The target is ribosomal protein L11 methyltransferase from Anatilimnocola, or possibly one domain of it. Its sequence is: MHRPILADSQELLARPIPGGWMWRTIEVADHAWELLLPADQNAFLQQTANDDEWPDPYWTQIWPAARSMAALVLARNWPAETRLLELGCGSGLVGLAALARGCHVTFSDYVPLAVELACANARHNGFAQVQGKVLDWRSPGTEPRYSTIIAADVIYDSELHQPLLNTLKARLHTGGFVWLAEPGRMETANAFLQLAAEAGWLAKFVDEQGSPCESLQPGQFRRVKLTRNAD

The starting design is a minibinder of 76 residues: MDIEEIRELMIEAAERLGMNTELIKDEKLFLRNFRIFVRFFKRHGEPKGMPDIDDLSDEEILEVLEEYLREILERR

Predicted structure:
Amino acid sequence: MHRPILADSQELLARPIPGGWMWRTIEVADHAWELLLPADQNAFLQQTANDDEWPDPYWTQIWPAARSMAALVLARNWPAETRLLELGCGSGLVGLAALARGCHVTFSDYVPLAVELACANARHNGFAQVQGKVLDWRSPGTEPRYSTIIAADVIYDSELHQPLLNTLKARLHTGGFVWLAEPGRMETANAFLQLAAEAGWLAKFVDEQGSPCESLQPGQFRRVKLTRNAD
Amino acid sequence: MDIEEIRELMIEAAERLGMNTELIKDEKLFLRNFRIFVRFFKRHGEPKGMPDIDDLSDEEILEVLEEYLREILERR
């Protein structure tokens, strides 16, 4: 059983990774935050490609969809006491944007170090009250539930589509909604949306500027909002 | 094509698919970790028809990858 992820940046920096850590300034809209990432990418890739403890060396990178989603999160006035779960948090950029808007954020990822990293990044940027959870979509659990679930660029692997839908159903409060940031990978995203529709989810889209859209488009960012019909 | 030309095609394809390109753009990193980047693209890219490369030589990988990347770029 994993202990709650409460590590700060000093504790995380003391844990070695191949090539060490560095701080990188990330700007989103009119905010600037420091995020920790691997300092020597060659050392990190060389050692992680051959190590089962490091299953995907790209979890530390900031994906374009995550930047766009963070901007949309910053642009929204969130209800007070919004409880938000981020799936596939990586370095925590999207959840950090939600913290900046006053949401109560739980960071989650399959990779334990990613959860520690996201929490440490949030604390480093002045957000003292954050939670982290290592979360396997194949065993999602049922508590607690959240009013909002957000995930950026997480539907590229069709083997995980049904586990993701199970997690969304298990962890979302009745009346809540999901935001997914999709960069325009049409084959996998359409397959996911078809499964979601079959499971009772309704999908609506906005573009990178928050303007309503009719559909996904190849290579173009979409924020997909999923809601369930009332039972 | 040689590996540097493939890297340029892969950058273009990744941009078309909205994928992260930052590491691919680092030439030394890409060259030293070529097979890792091919596996990354296979996992995260589209279409999902790229063959398994584990038993292929580097020369065979370059040929398969060129065909795959050009297919992506010629869609739309």

The site on the target combines helices and loops. One helical stretch presents Q41, N42, L45, Q46 and A49. The aromatic residues Y58, W63 and Y156 offer broad surfaces for packing, R24 and D56 supply charges, and the segment from R185 to T188 offers both side chains and backbone groups. Every effect on binding described here comes from a computed assessment of the interface, and the structures too are calculated rather than measured. Each trial alters the current lead, the best design up to that point.

Trial 1 makes the replacement E46M in a binder loop and is expected to reduce affinity. The original glutamate lies against target R185, M186 and E187 and hydrogen bonds to the backbone of M186, E187 and T188. Methionine removes a like-charge approach to E187 but has no carboxylate to make those bonds, which probably matter more. The variant cannot be placed reliably on the target, so this reading rests on the old contacts.

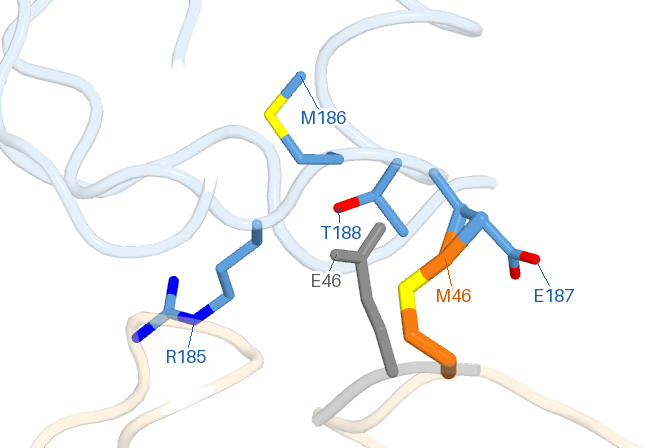
E46M is shown with the old side chain in gray, the new one in orange, and target R185, M186, E187 and T188 in blue. In every panel, a dashed line is a polar contact in that particular model; the text counts only contacts that most of the models share.

In trial 2, the loop replacement L23V is predicted to reduce affinity. Leucine rests against target Q41, Y58 and Q61. Valine is also hydrophobic, but it is shorter and branches next to the backbone, so it may fail to reach them. Its own contacts are uncertain.

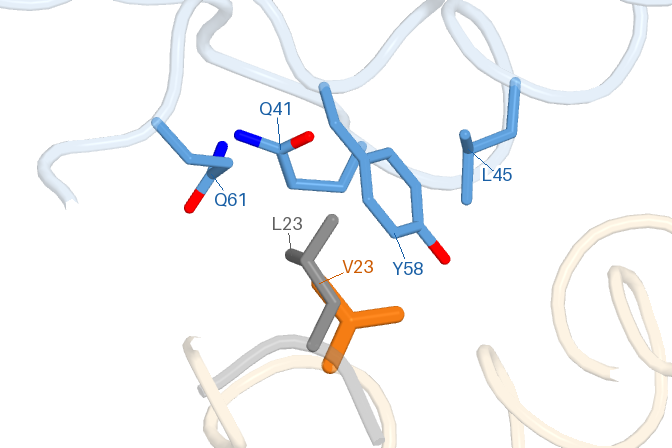
L23V is overlaid on the earlier design's pose beside target Q41, L45, Y58 and Q61.

Trial 3 combines L17F in the binder's first helix with I36F and F40Y in its second, and the expected result is reduced affinity. In the current lead, L17 only grazes target P183 and R185, I36 meets L45 and A49, and F40 sits against Y58 and W63. Each replacement adds bulk, so crowding is plausible, but no dependable bound structure emerges and no single change can be blamed.

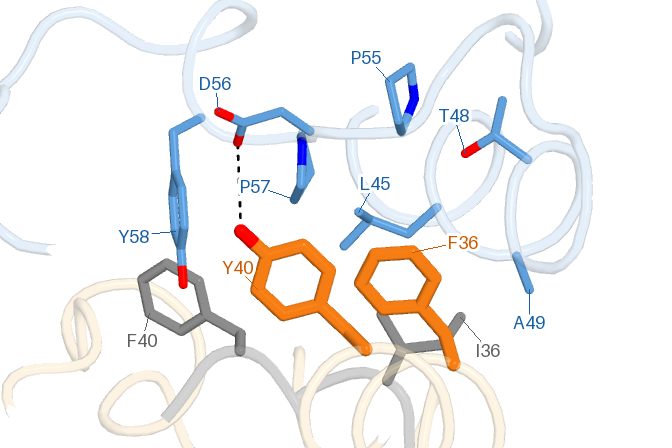
I36F and F40Y appear with target residues including L45, A49, D56 and Y58.

Trial 4 introduces N33V in the second helix, which is expected to reduce affinity. Asparagine hydrogen bonds to target N42 and Q46 while touching L45. Valine could offer a nonpolar surface to L45 but nothing to the amides. Although the variant's placement is unresolved, the result suggests that this position needs a polar group.

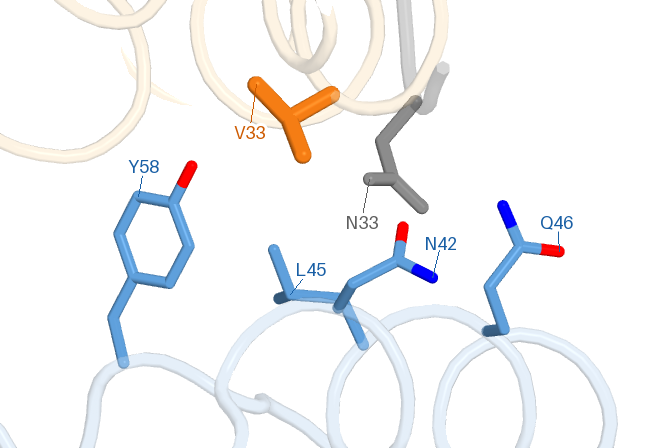
N33V is superimposed on the earlier pose, with target N42, L45, Q46 and Y58.

With F40M in the same helix, trial 5 lowers predicted affinity. Phenylalanine presents a rigid, flat face to target Y58 and W63. A flexible methionine probably matches these rings less well, though the modelling gives no trustworthy view of it at the interface.

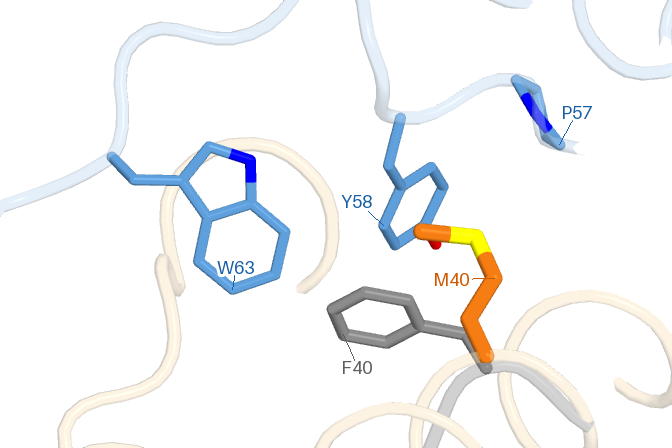
F40M is laid onto the earlier pose near target P57, Y58 and W63.

Trial 6 makes R39K, also in the second helix, and is expected to enhance affinity greatly. Neither arginine nor lysine keeps a consistent contact with the target here, and both are positively charged. The contacts do not explain the gain. R39K is carried forward in the current lead.

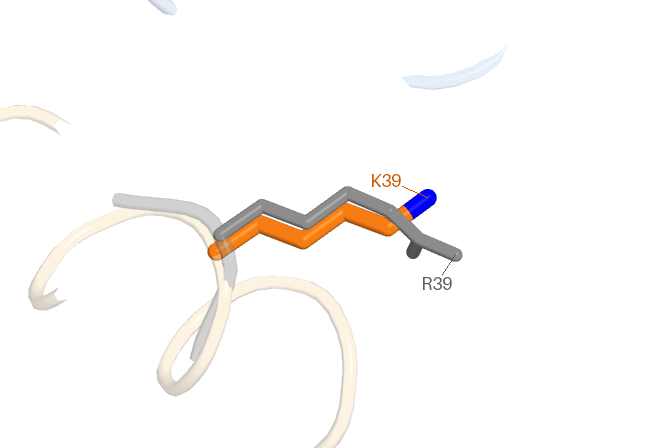
R39K is shown with no target residue near enough to be drawn.

In trial 7, the loop replacement E46W brings a large reduction in expected affinity. The current lead's glutamate hydrogen bonds to the target backbone from M186 to T188, and also to the T188 side chain. Tryptophan cannot accept hydrogen bonds as a carboxylate does, and its ring may be hard to accommodate. No reliable complex is obtained to distinguish these explanations.

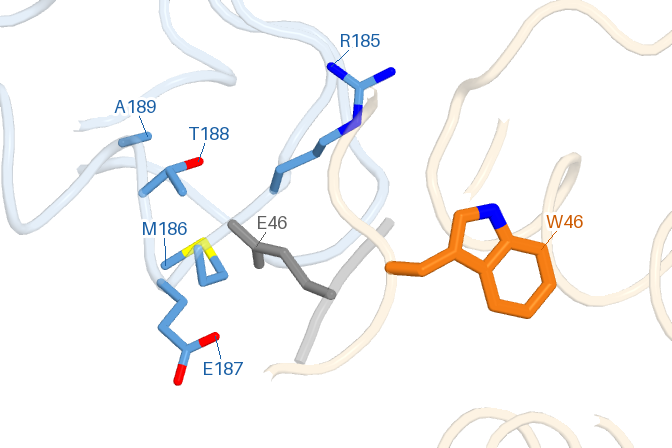
E46W is overlaid on the earlier pose alongside target R185 through A189.

Trial 8 places L29F in the second helix and is predicted to reduce affinity sharply. Leucine fits against Q41, N42 and L45 on the target helix. Phenylalanine preserves hydrophobicity but is larger and flatter, so shape is the likely difficulty, although the new arrangement remains uncertain.

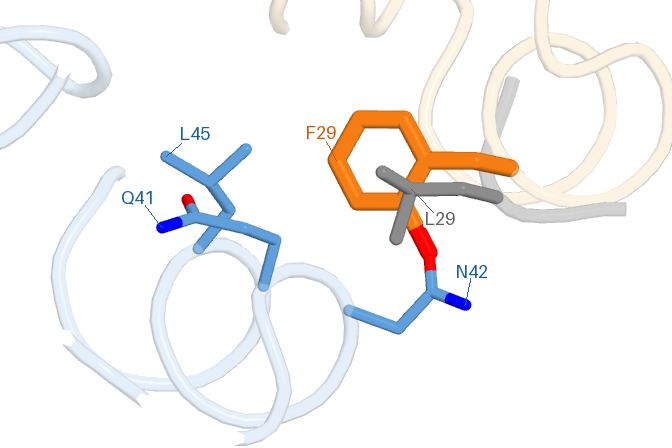
L29F appears beside target Q41, N42 and L45.

Trial 9 tests L29Y at the same position, and expected affinity falls far below that of the current lead. A hydroxyl could in principle bond to target Q41 or N42, but the variant has no well-defined placement. Taken together, the phenylalanine and tyrosine results suggest that the space occupied by leucine is poorly suited to an aromatic ring.

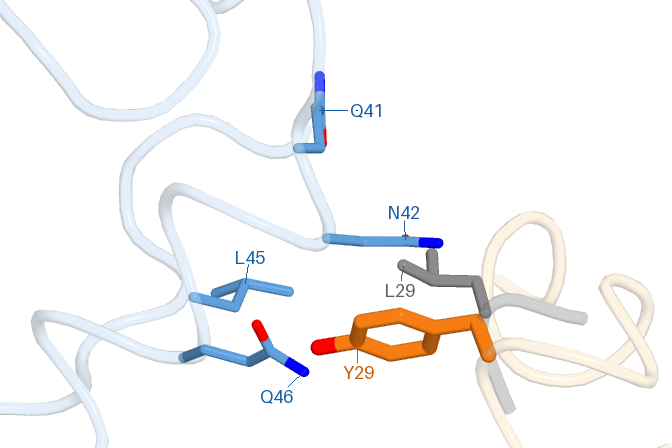
L29Y is shown with target Q41, N42, L45 and Q46.

Trial 10 joins L23P in a loop, H44F in the second helix and L62M in the third, a combination expected to reduce affinity greatly. Beforehand, L23 contacts target Q41, Y58 and Q61, while H44 hydrogen bonds to target D56 and lies against W63 and Y156. Binder L62 has no lasting contact. Proline could remove packing and distort the loop, and phenylalanine cannot keep the bond to D56. This trial yields no dependable complex and cannot separate the effects.

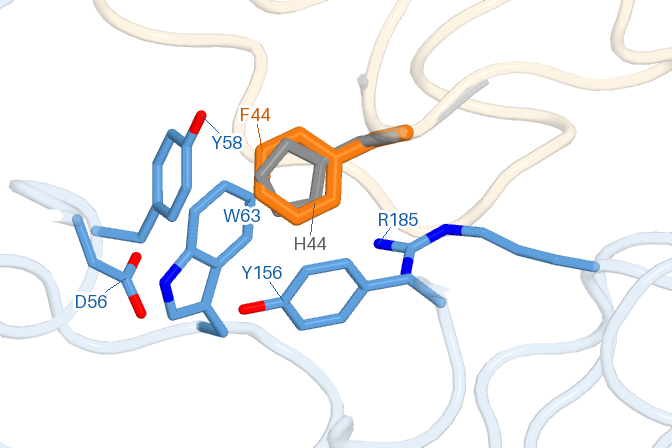
H44F is drawn among target D56, Y58, W63, Y156 and R185.

In trial 11, R16Q in the first helix accompanies the loop replacements E46D and K48A, and together they reduce predicted affinity. Binder position 16 only brushes target G219 in either form. Aspartate at 46, one carbon shorter than glutamate, loses the packing and the hydrogen bonds along target R185 to T188, yet remains near the negative charge of E187. Alanine at 48 loses the lysine residue's hydrogen bonds with target Y156 and E187. The loop changes are the likelier cause, though their shares are unknown.

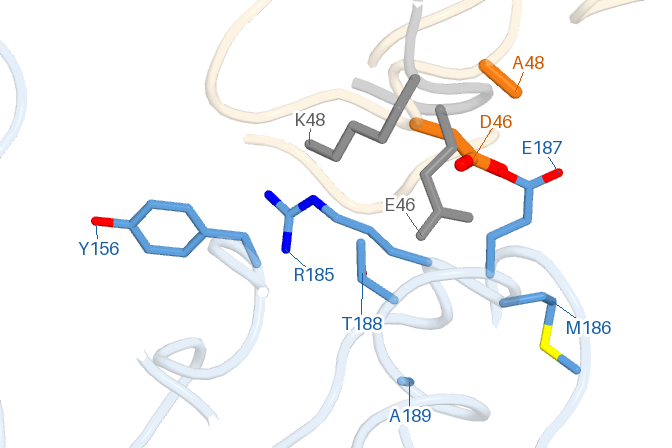
E46D and K48A appear with target Y156 and R185 through A189.

Trial 12 applies L23V to the current lead, which now carries R39K, and is expected to reduce affinity by a wide margin. Leucine still contacts target Q41, Y58 and Q61, and the valine variant again cannot be positioned with confidence. A loss in both backgrounds supports the inference that this loop needs leucine's reach.

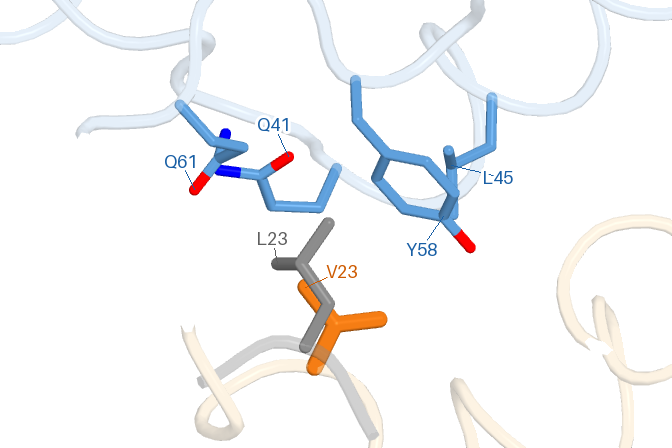
L23V is superimposed on the earlier pose next to target Q41, L45, Y58 and Q61.

Trial 13 makes H44F alone and is expected to enhance affinity greatly. Phenylalanine gives up histidine's hydrogen bond to target D56 and packs against that residue instead. It retains the contacts with W63 and Y156, and its backbone still bonds to R185. Binder K48 also gains packing against target E187. A nonpolar ring apparently suits these aromatic surroundings well enough to outweigh the lost bond. The loss in trial 10 therefore probably involves L23P, L62M or their interplay with H44F. The current lead now carries R39K and H44F.

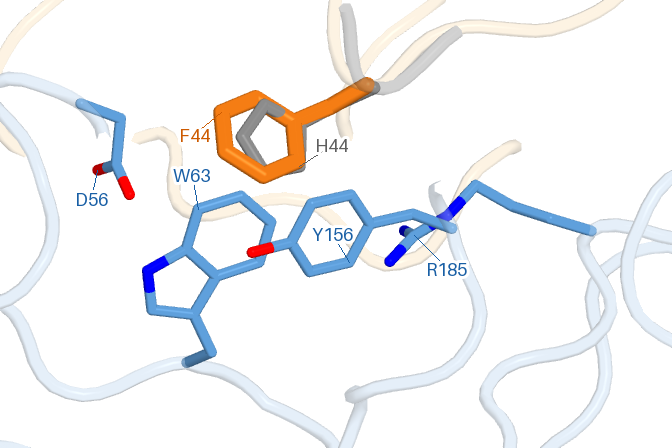
H44F is shown beside target D56, W63, Y156 and R185.

Trial 14 introduces F40W in the second helix, leaving expected affinity about unchanged. Tryptophan keeps the contacts with target Y58 and W63 and adds packing and a hydrogen bond to D56. Elsewhere, the backbones of binder G18 and R32 gain bonds to target R185 and Q46, respectively, and binder R43 meets Y58. However, binder L17, L23 and I36 lose their respective packing against target R185, Y58 and L45. The gains and losses seem to cancel, and the current lead keeps F40.

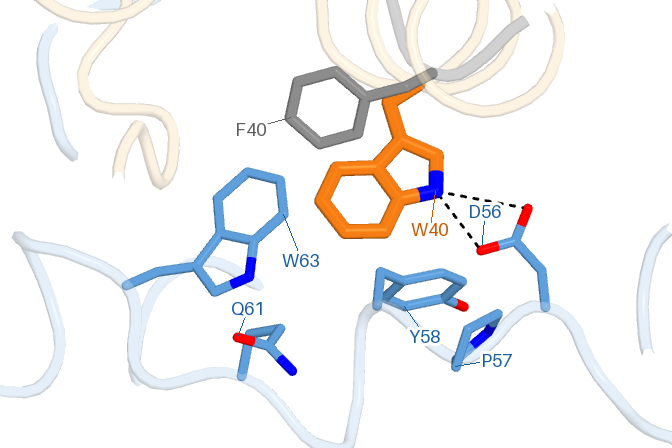
F40W appears with target D56, P57, Y58, Q61 and W63.

Trial 15 combines the loop replacement N20P with R32N and R43K in the second helix, and the set is predicted to enhance affinity. Proline at 20 gives up a hydrogen bond to the backbone of target I62 but extends its packing from W63 to Q61 and P64. Lysine at 43 forms a salt bridge with target D56, replacing arginine's packing and hydrogen bond at P55. Position 32 stays at the fringe of target N42 and Q46.

Contacts around target Y58 also shift. It gains hydrogen bonds with the backbones of binder I36 and F40 and packing from F44, while losing contact with binder L23 and F37. F44 no longer rests on target D56. The proline packing and the salt bridge are both plausible contributors, but neither is tested alone. All three replacements are carried forward.

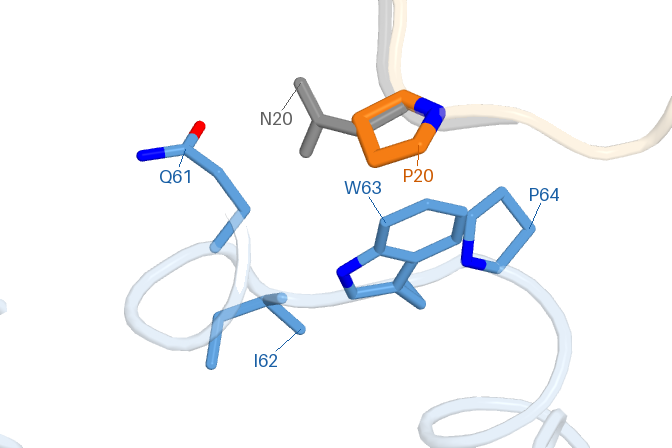
N20P is drawn with target Q61, I62, W63 and P64.

The best design overall carries N20P, R32N, R39K, R43K and H44F. Its interface is modelled with confidence, and its expected affinity is far above that of the starting design. Its sequence is: MDIEEIRELMIEAAERLGMPTELIKDEKLFLNNFRIFVKFFKKFGEPKGMPDIDDLSDEEILEVLEEYLREILERR

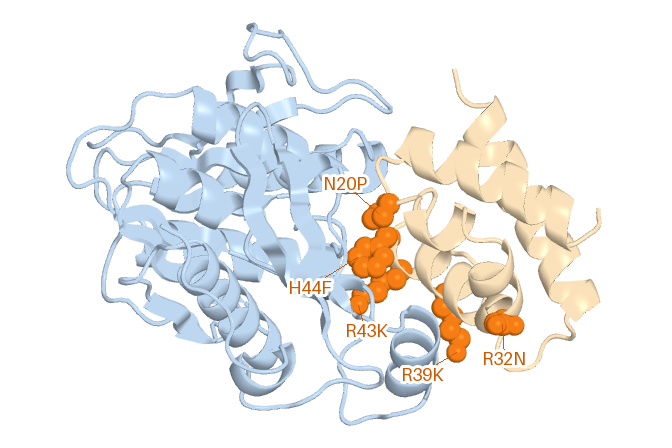
The whole final complex shows the target in pale blue and the binder in pale orange, with side chains that differ from the start as orange spheres.

For this target, the predictions favor a binder helix with a hydrophobic face and aromatic rings at positions 40 and 44, set against target Y58, W63 and Y156. Phenylalanine is preferred to histidine at 44, while phenylalanine and tryptophan serve about equally at 40. Leucines at binder positions 23 and 29, supported by I36 and F37, cover the target helix from Q41 to A49. Lysine is favored over arginine at 39, for reasons the contacts do not reveal.

Around this core, the predictions favor polar groups with suitable reach: binder N33 for target N42, E46 for the backbone from M186 to T188, and probably K48 for the backbone of Y156. Binder E22 pairs with target R24, although its contribution is untested. Proline at 20 and lysine at 43 are favored as part of a set with N32. The changes to avoid, by these predictions, are valine at 23 or 33, aromatic rings at 29, methionine at 40, and replacements at 46 that give up glutamate's hydrogen bonds, even when they remove a nearby like charge.